# Minibinder against a MarR family transcriptional regulator

The target was a DNA-binding transcriptional regulator of the MarR family, from Flavobacteriaceae.

Target sequence: MKVEDILKTKATLSIKKKVLINLQLASAKTSSEMMSSLKSFDISAQQFNVLRILRGQEKKPANLNTIQERMVNKMSNTTRLIDKLIDKKLVERCICEENRRKIEVTITKEGLELLKKIDPEIKKLEENSTKNLSEIELKELNTLLEKLRS

Starting binder sequence: SEIEESFIKEATEILSKIKEKIKQIKENIGNPDVDVDILEEELFSLFRQLSIPILIYVFQKEEEANQ

Modelled complex:
Amino acid sequence: MKVEDILKTKATLSIKKKVLINLQLASAKTSSEMMSSLKSFDISAQQFNVLRILRGQEKKPANLNTIQERMVNKMSNTTRLIDKLIDKKLVERCICEENRRKIEVTITKEGLELLKKIDPEIKKLEENSTKNLSEIELKELNTLLEKLRS
Amino acid sequence: SEIEESFIKEATEILSKIKEKIKQIKENIGNPDVDVDILEEELFSLFRQLSIPILIYVFQKEEEANQ
């Protein structure tokens, strides 16, 4: 759907304004699709991100600071996210051998199994989200988006 | 004007969804079978969606003023 169709007027917008509107429309669409896919697995997008970070640790415990640094900015409740994941048995606390008061967490077998179920759905989502663009167009778009946010 | 009417229509539709989501969150506070974090993410997404008709409205009013 073109920007002009959304406006439902004959008013002309500058190309700069059209680009800014299209960025918000595209971001909202992809975010909504991701949330919808994850809802069927009973996890939030932020909970999913924590699980992926912990899988990347390859079973090595991670502390709260490590997880928070790898989350997107404005992550305010990393502790709450981890507590929810522990309640769901997807993450577990570990006792730090050097300091037993230090909280470290790892992904459980159940968490890894959940990610294996989610991975193909994410792959389908990525394919659907980009299906109208060729490989060349995707490379060009990525370059342009990097220039825009620099 | 068409600009105001379009904005009011789209904003009203999204605000209705926000009201429904707030009601759903209130009904499930303290419910162990419902992860309120998921509902809160959906609510934040609705507020982000509301920013789109607001941006369109502002841009259209700016174009109108420059004529």
């Amino acid at each position: 759907m073109k920007v002009e169709d959304i406006l439902k007027t004959k008013a002309t917008l500058s190309i700069k304004k059209k680009v800014l509107i299209n960025l918000q429309l595209a971001s909202a669409k992809t975010s909504s699709e991701m949330m919808s896919s994850l809802k069927s697995f009973d996890i939030s997008a932020q909970q999913f991100n924590v699980l992926r970070i912990l899988r990347g640790q390859e079973k090595k415990p991670a502390n709260l600071n490590t997880i928070q640094e790898r989350m997107v900015n404005k992550m305010s409740n990393t502790t709450r996210l981890i507590d929810k994941l522990i309640d769901k048995k997807l993450v577990e606390r570990c006792i730090c051998e050097e300091n037993r008061r230090k909280i470290e967490v790892t992904i459980t077998k159940e968490g890894l199994e959940l990610l294996k179920k989610i991975d193909p759905e994410i792959k389908k989502l990525e394919e659907n989200s980009t299906k109208n663009l060729s490989e060349i167009e995707l490379k060009e778009l990525n370059t342009l988006l990097e220039k825009l946010r620099s | 004007s068409e600009i105001e009417e379009s904005f009011i229509k789209e904003a009203t539709e999204i605000l209705s969804k926000i009201k429904e989501k707030i009601k759903q969150i209130k009904e499930n506070i303290g419910n162990p079978d419902v992860d309120v974090d998921i509902l809160e993410e959906e609510l934040f997404s609705l507020f982000r969606q509301l920013s789109i008709p607001i941006l369109i409205y502002v841009f259209q009013k700016e174009e109108e003023a420059n004529q």

All structures and binding effects here were model predictions, so experiments might show something different.

## Helix 2 and the loop leading into it

Step 1 swapped the binder's Glu41 to Arg and Ile56 to Ala. Predicted binding was far worse than that of the parent sequence, at this point the starting design. Glu41 had hydrogen-bonded to the backbone of target Ala45 and Gln46, at the start of a helix, where exposed amide groups suit a carboxylate. Ile56 had packed against target Leu7 and Ile21. The variant could not be placed reliably on the target, and either the charge reversal or the lost hydrophobic bulk could have been responsible.

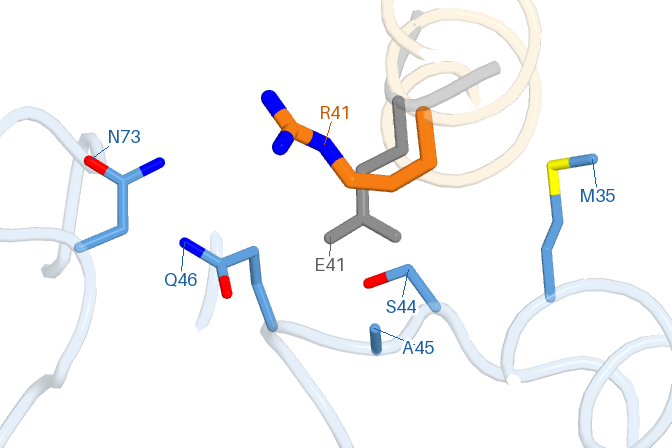
Glu41 to Arg near target Ser44, Ala45 and Gln46, with the old side chain in gray, the new one in orange and target residues in blue. The close-ups each come from a single predicted structure, whose polar contacts are dashed; only those that persist from model to model count as bonds in the text.

In step 2, Asp35 to Pro and Glu63 to Asp made the binder inferior to the parent sequence in modelled binding. Asp35, in the binder's loop, had formed salt bridges with target Lys84 and Lys88 and a hydrogen bond with Gln47, which a proline side chain cannot do. Glu63 had paired with target Lys17, perhaps too far away for the shorter aspartate. No dependable binding mode emerged to test either idea.

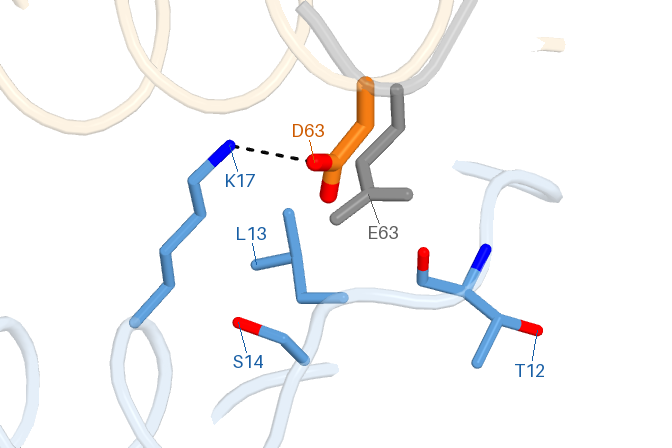
Glu63 to Asp beside target Leu13 and Lys17.

The Asp35 to Asn variant of step 3 was predicted to perform on par with the parent sequence. Asparagine gave up the salt bridges to target Lys84 and Lys88, but kept the hydrogen bond to Gln47 and added one to the backbone of Asp42. Binder helix 1 also picked up contacts with target Leu7 and Lys8. The charge at position 35 therefore seemed dispensable when other interactions replaced it. The swap was not kept.

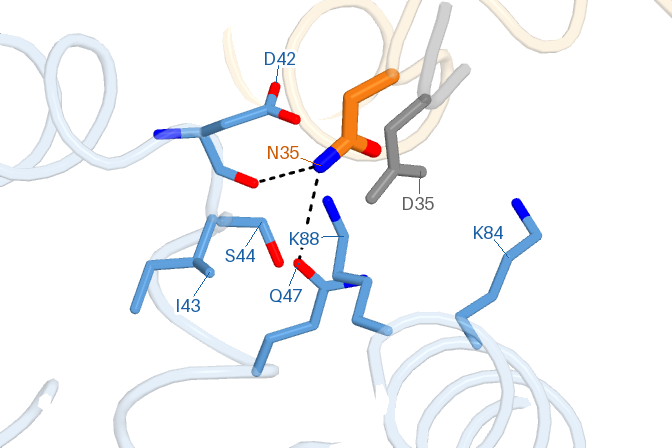
Asp35 to Asn among target Asp42, Gln47, Lys84 and Lys88.

Given Lys9 to Gln and Asp35 to Gln in step 4, the binder was expected to bind worse. Binder Lys9 had sat near target Lys8, so neutralizing it might have eased a repulsion, yet the variant's placement was uncertain. Since asparagine had been tolerated at 35, the extra length of glutamine was a possible cause, though the swap at 9 could not be cleared.

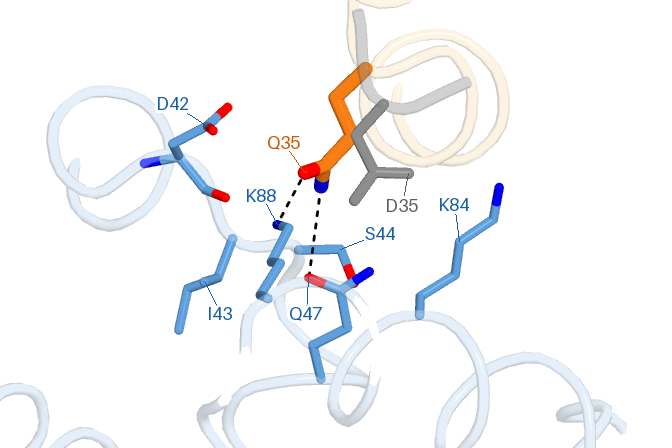
Asp35 to Gln near target Gln47, Lys84 and Lys88.

Step 5 tried Asp37 to His and Ile52 to Arg, and computed affinity diminished versus the parent sequence. Asp37 had formed a salt bridge with target Arg80, while Ile52 had rested on target Gln24 and Leu25. The pair removed an acid facing a basic patch and put a charge into a packed site. Both were plausible liabilities, but the modelled complex was too uncertain to tell them apart, and the starting design remained the parent.

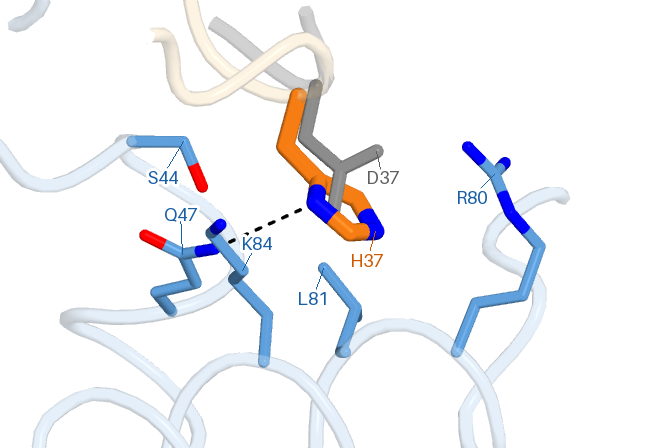
Asp37 to His near target Gln47, Arg80 and Lys84.

## The middle of helix 2 and the face of helix 1

After Gln49 to Tyr in step 6, predicted binding matched that of the parent sequence. The glutamine had made no consistent contact, whereas tyrosine lay against target Ala28 and Ser32 and hydrogen-bonded to the Ala28 backbone. Binder Arg48 gained hydrogen bonds to target Ser27 and Ser31, while binder Glu42 lost its packing on target Met35. The added contacts brought no clear benefit, and the swap was set aside.

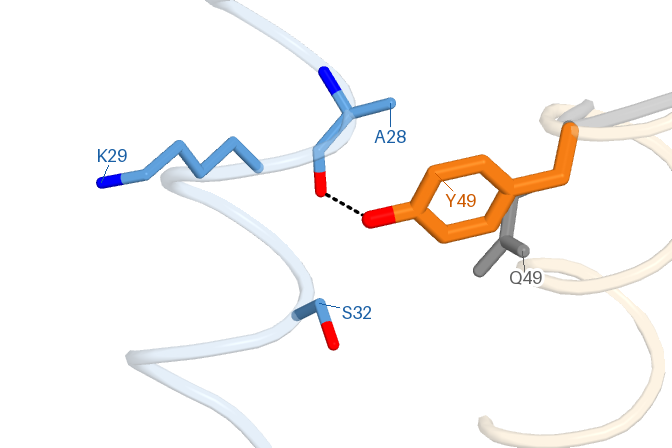
Gln49 to Tyr beside target Ala28 and Ser32.

In step 7, Ser6 to Arg and Ser45 to Leu made the binder superior to the parent sequence in predicted binding. Ser6 had only grazed target Leu7, but arginine packed against it and hydrogen-bonded to the backbone of target Ile6 and Leu7. Ser45 had touched only target Met35, and leucine spread across Ser31 and Ser32 as well, plausibly filling a shallow surface that serine left open. Binder Arg48 again engaged target Ser27 and Ser31. Neither swap could be credited alone, and both entered the new parent sequence.

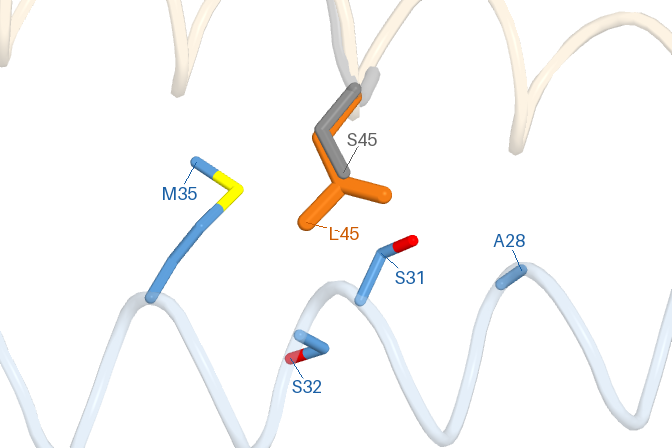
Ser45 to Leu against target Ser31, Ser32 and Met35.

The step 8 variant, with Asp35 to Asn and Arg48 to Gln, performed about as well as the parent sequence in the predictions. Asn35 once more traded the lysine salt bridges for a hydrogen bond to the backbone of target Asp42. Gln48 kept a hydrogen bond to target Ser27 and packed on Ala28, but lost Ser31. Neutral amides apparently sufficed at both positions, though neither was carried forward.

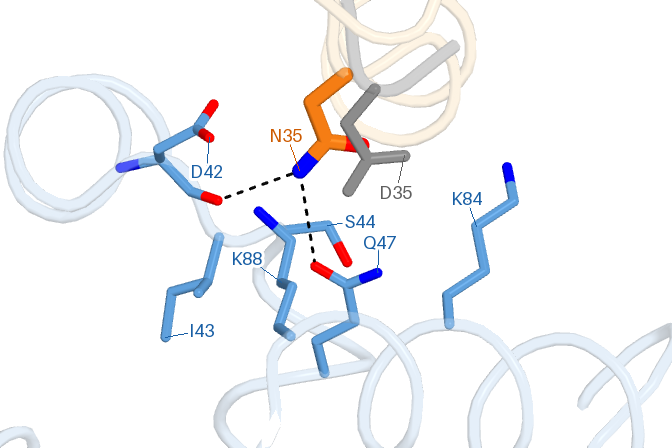
Asp35 to Asn with target Asp42, Gln47, Lys84 and Lys88.

With Glu10 to Val and Phe44 to Gly in step 9, the binder was expected to bind better. Glu10 had lacked a stable partner, whereas valine packed on target Leu7, joined by binder Ile3 and Phe7. A nonpolar face on helix 1 may have suited this hydrophobic stretch of the target. Binder Asp37 also gained a hydrogen bond to target Gln47. Position 44 made no lasting contact before or after, so the contacts left its role unexplained. Both swaps were kept.

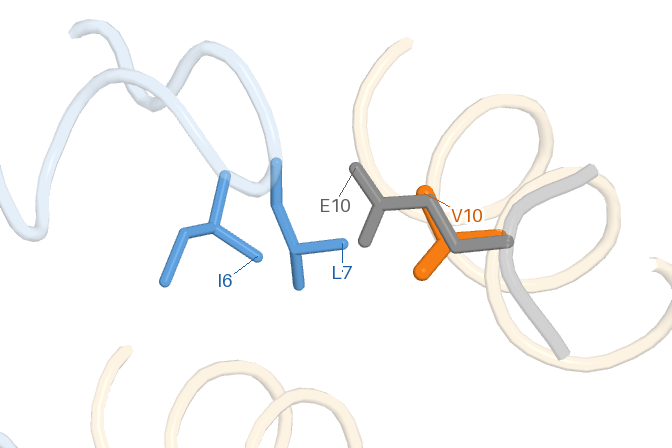
Glu10 to Val beside target Ile6 and Leu7.

Step 10 combined Ile3 to Pro with Ile56 to His, and predicted affinity fell far below that of the parent sequence. Binder Ile3 had packed on target Leu7, and Ile56 had sat among target Val3, Ile6, Leu7 and Ile21. The variant had no reliable docked position. Like alanine earlier, histidine was probably a poor substitute in that hydrophobic cluster, although proline could also have disturbed helix 1.

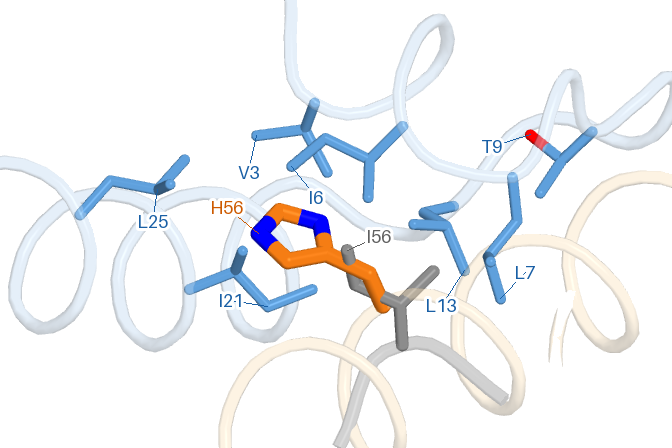
Ile56 to His, overlaid on the parent's pose, among target Val3, Ile6, Leu7 and Ile21.

Following Pro53 to Ala in step 11, modelled binding was better than that of the parent sequence. Proline had only brushed target Leu7, and alanine was just as lightly in touch with target Val3 and Ile6. The gain was probably indirect, since alanine restores a backbone hydrogen-bond donor within helix 2. Helix 1 also changed partners: Glu2 met target Thr9, Ile3 moved from target Leu7 to Ala11, and Arg6 now hydrogen-bonded to the backbone of target Asp5. This variant became the parent sequence.

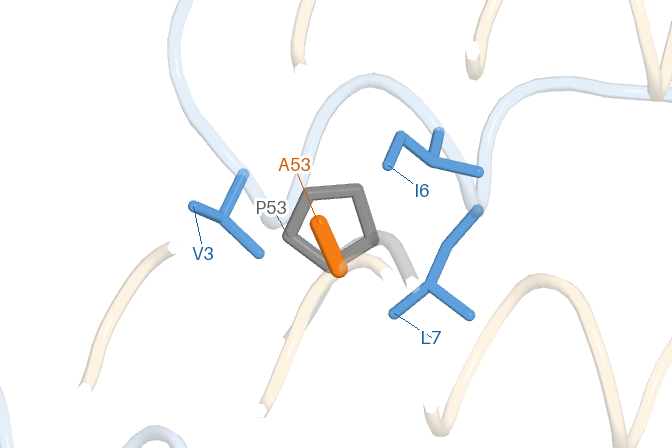
Pro53 to Ala near target Val3, Ile6 and Leu7.

## The binder's ends and the surface around target Met35

In step 12, Gln67 to Met left the binder level with the parent sequence in predicted binding. Both side chains, at the very end of the binder, made only glancing contact with target Thr12. Methionine presumably found little to bury itself against, and it was not adopted.

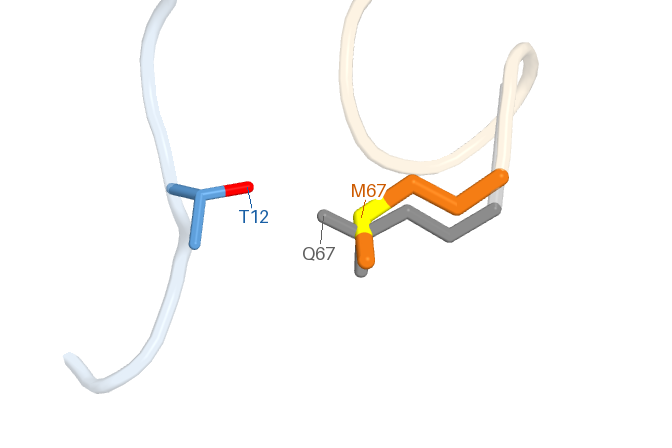
Gln67 to Met next to target Thr12.

The step 13 variant carried Glu2 to Lys and Glu41 to Met, and was computed to perform worse than the parent sequence. Lys2 loosened the contact that glutamate had made with target Thr9. Met41 still packed on target Ser44 and Ala45 and reached Met35, but lost the hydrogen bonds to Ser44 and to the backbone of Ala45 and Gln46. Packing seemed a poor substitute for capping that helix, though Lys2 may have contributed. Both swaps were dropped.

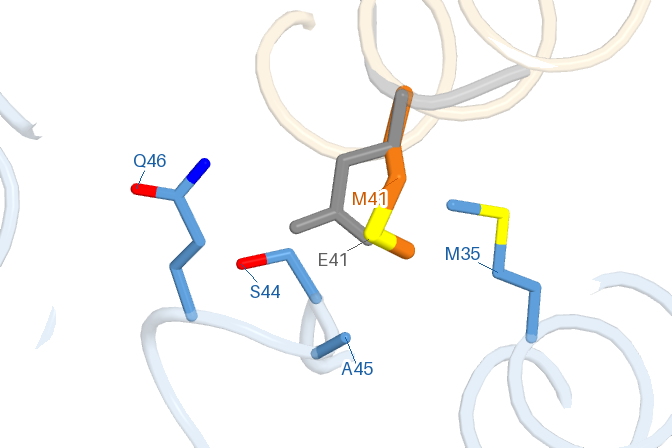
Glu41 to Met beside target Met35, Ser44, Ala45 and Gln46.

Given Ile3 to Lys and Leu45 to Glu in step 14, the binder was expected to bind less well. Lys3 kept the contact with target Ala11 and added Thr9. Leu45 had by now covered target Ala28, Ser32 and Met35, whereas glutamate touched only Met35, as the original serine had. Binder Arg48 also lost its hydrogen bond to target Ser31. This suggested that position 45 favored a nonpolar side chain, although the swap was not tested alone. The parent stayed unchanged.

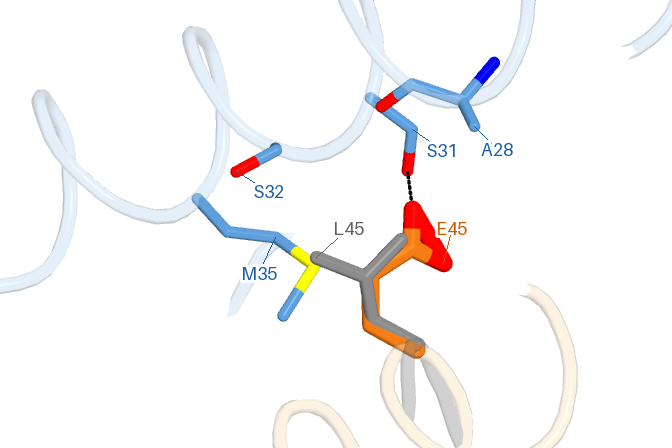
Leu45 to Glu facing target Ala28, Ser32 and Met35.

Step 15 paired Glu41 to Arg with Glu42 to Gln, and modelled affinity dropped sharply versus the parent sequence. Arg41 merely lay against target Gln46, with none of the glutamate's hydrogen bonds. Gln42 stayed on target Met35 but lost the salt bridge to Lys39, and binder Asp35 lost its bridge to target Lys84. Removing neighboring acids probably spoiled both the helix cap and the charge match with this basic region. Neither swap was kept.

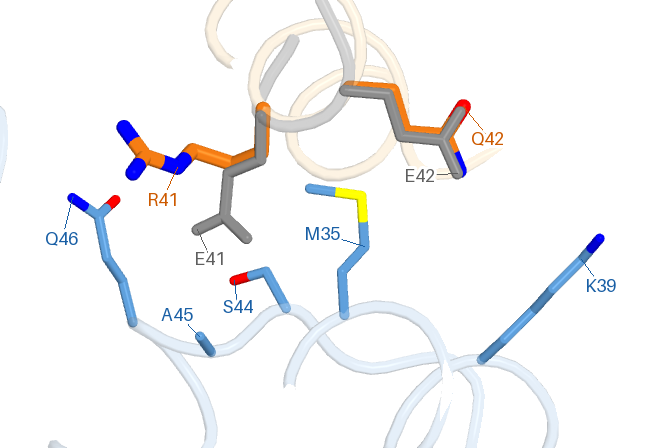
Glu41 to Arg and Glu42 to Gln near target Met35, Lys39, Ser44, Ala45 and Gln46.

## Around the target's N-terminal segment

After Ala53 to Arg and Phe59 to Ile in step 16, predicted binding was far worse than that of the parent sequence. Arg53, like alanine, hardly touched the target. Phe59 had packed on target Lys17, Leu20 and Ile21, whereas isoleucine kept only Ile21 of these and shifted toward Leu13. Helix 1 also lost contacts with target Asp5, Thr9 and Ala11. The broad aromatic ring may have been missed, or arginine may have unsettled the packing nearby. The variant was discarded.

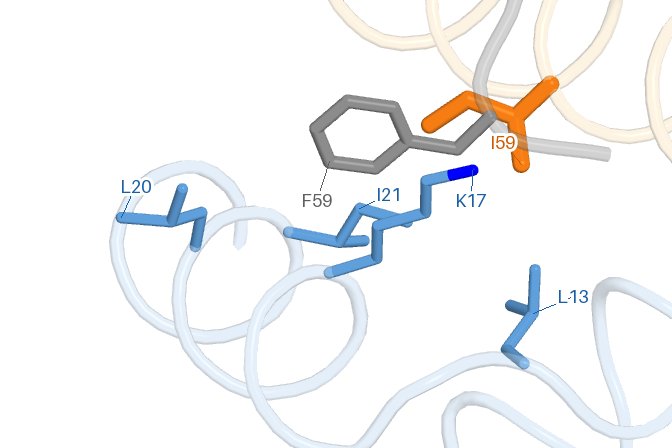
Phe59 to Ile among target Leu13, Lys17, Leu20 and Ile21.

In step 17, Arg6 to Ile and Glu13 to Leu left the binder on par with the parent sequence in computed binding. Binder Ile6 still packed on target Ile6 and Thr9, but lost Lys8 and the hydrogen bond to the Asp5 backbone. Binder Leu13 stayed against target Met1 without the glutamate's backbone hydrogen bond. Those polar contacts therefore seemed optional, but the swaps offered no gain and were left out.

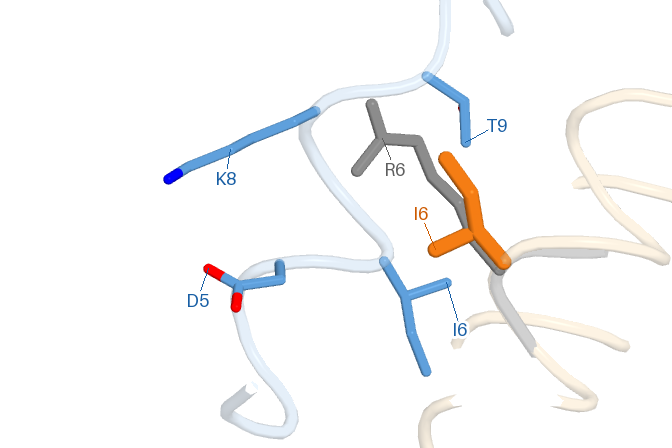
Arg6 to Ile beside target Asp5, Ile6, Lys8 and Thr9.

The step 18 variant, with Val36 to Trp and Gln60 to Ile, was predicted to perform worse than the parent sequence. Position 36 stayed marginal, skimming target Arg80 instead of Lys84. Ile60 preserved the packing on target Ala11 and Leu13, but lost the glutamine's hydrogen bonds to Thr9 and the Ile6 backbone. Those bonds may have held the target's N-terminal segment in place, although the bulky tryptophan could also have interfered. Neither swap was retained.

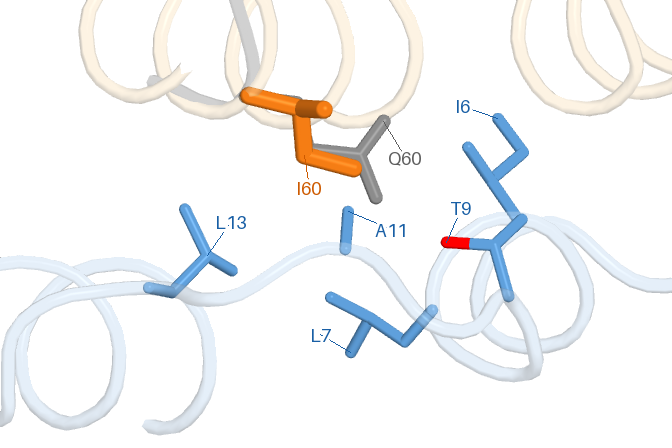
Gln60 to Ile near target Ile6, Thr9, Ala11 and Leu13.

## The whole interface

The best design was the one from step 11, carrying Ser6 to Arg, Glu10 to Val, Phe44 to Gly, Ser45 to Leu and Pro53 to Ala. It was predicted to bind far better than the starting design, with a confidently modelled interface.

Final binder sequence: SEIEERFIKVATEILSKIKEKIKQIKENIGNPDVDVDILEEELGLLFRQLSIAILIYVFQKEEEANQ

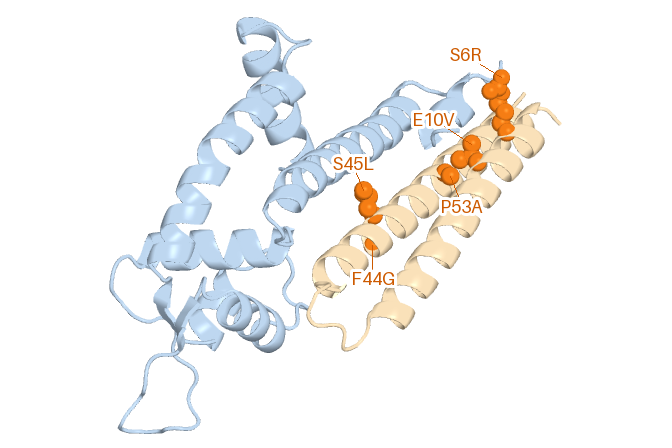
The final complex, with the target in pale blue, the binder in pale orange and the side chains that differ from the start as orange spheres.

The predictions favored a hydrophobic stripe along binder helix 2: Leu45 on target Ala28, Ser32 and Met35, Ile52 on Val3, Gln24 and Leu25, Ile56 on Ile6, Leu7 and Ile21, and Phe59 on Lys17, Leu20 and Ile21. They also favored alanine over proline at 53, and a helix 1 that packed against the target's N-terminal segment, with nonpolar Val10 and either arginine or isoleucine at 6.

Around that stripe, the preferred designs kept binder Glu41 capping the target helix at Ala45 and Gln46, and binder Gln60 hydrogen-bonding to target Ile6 and Thr9. Their other acids faced basic target residues: Asp37 and Glu40 at Arg80, Glu42 at Lys39, and Glu62 and Glu63 at Lys17. Binder position 35 accepted aspartate or asparagine, and 48 accepted arginine or glutamine.

Most swaps came in pairs, so the evidence against any single one was indirect. With that caveat, the predictions argued against shrinking the hydrophobic stripe, putting polar or charged side chains into it, replacing Glu41 or Gln60 with nonpolar residues, and removing or reversing the negative charge at binder positions 37, 41 and 42.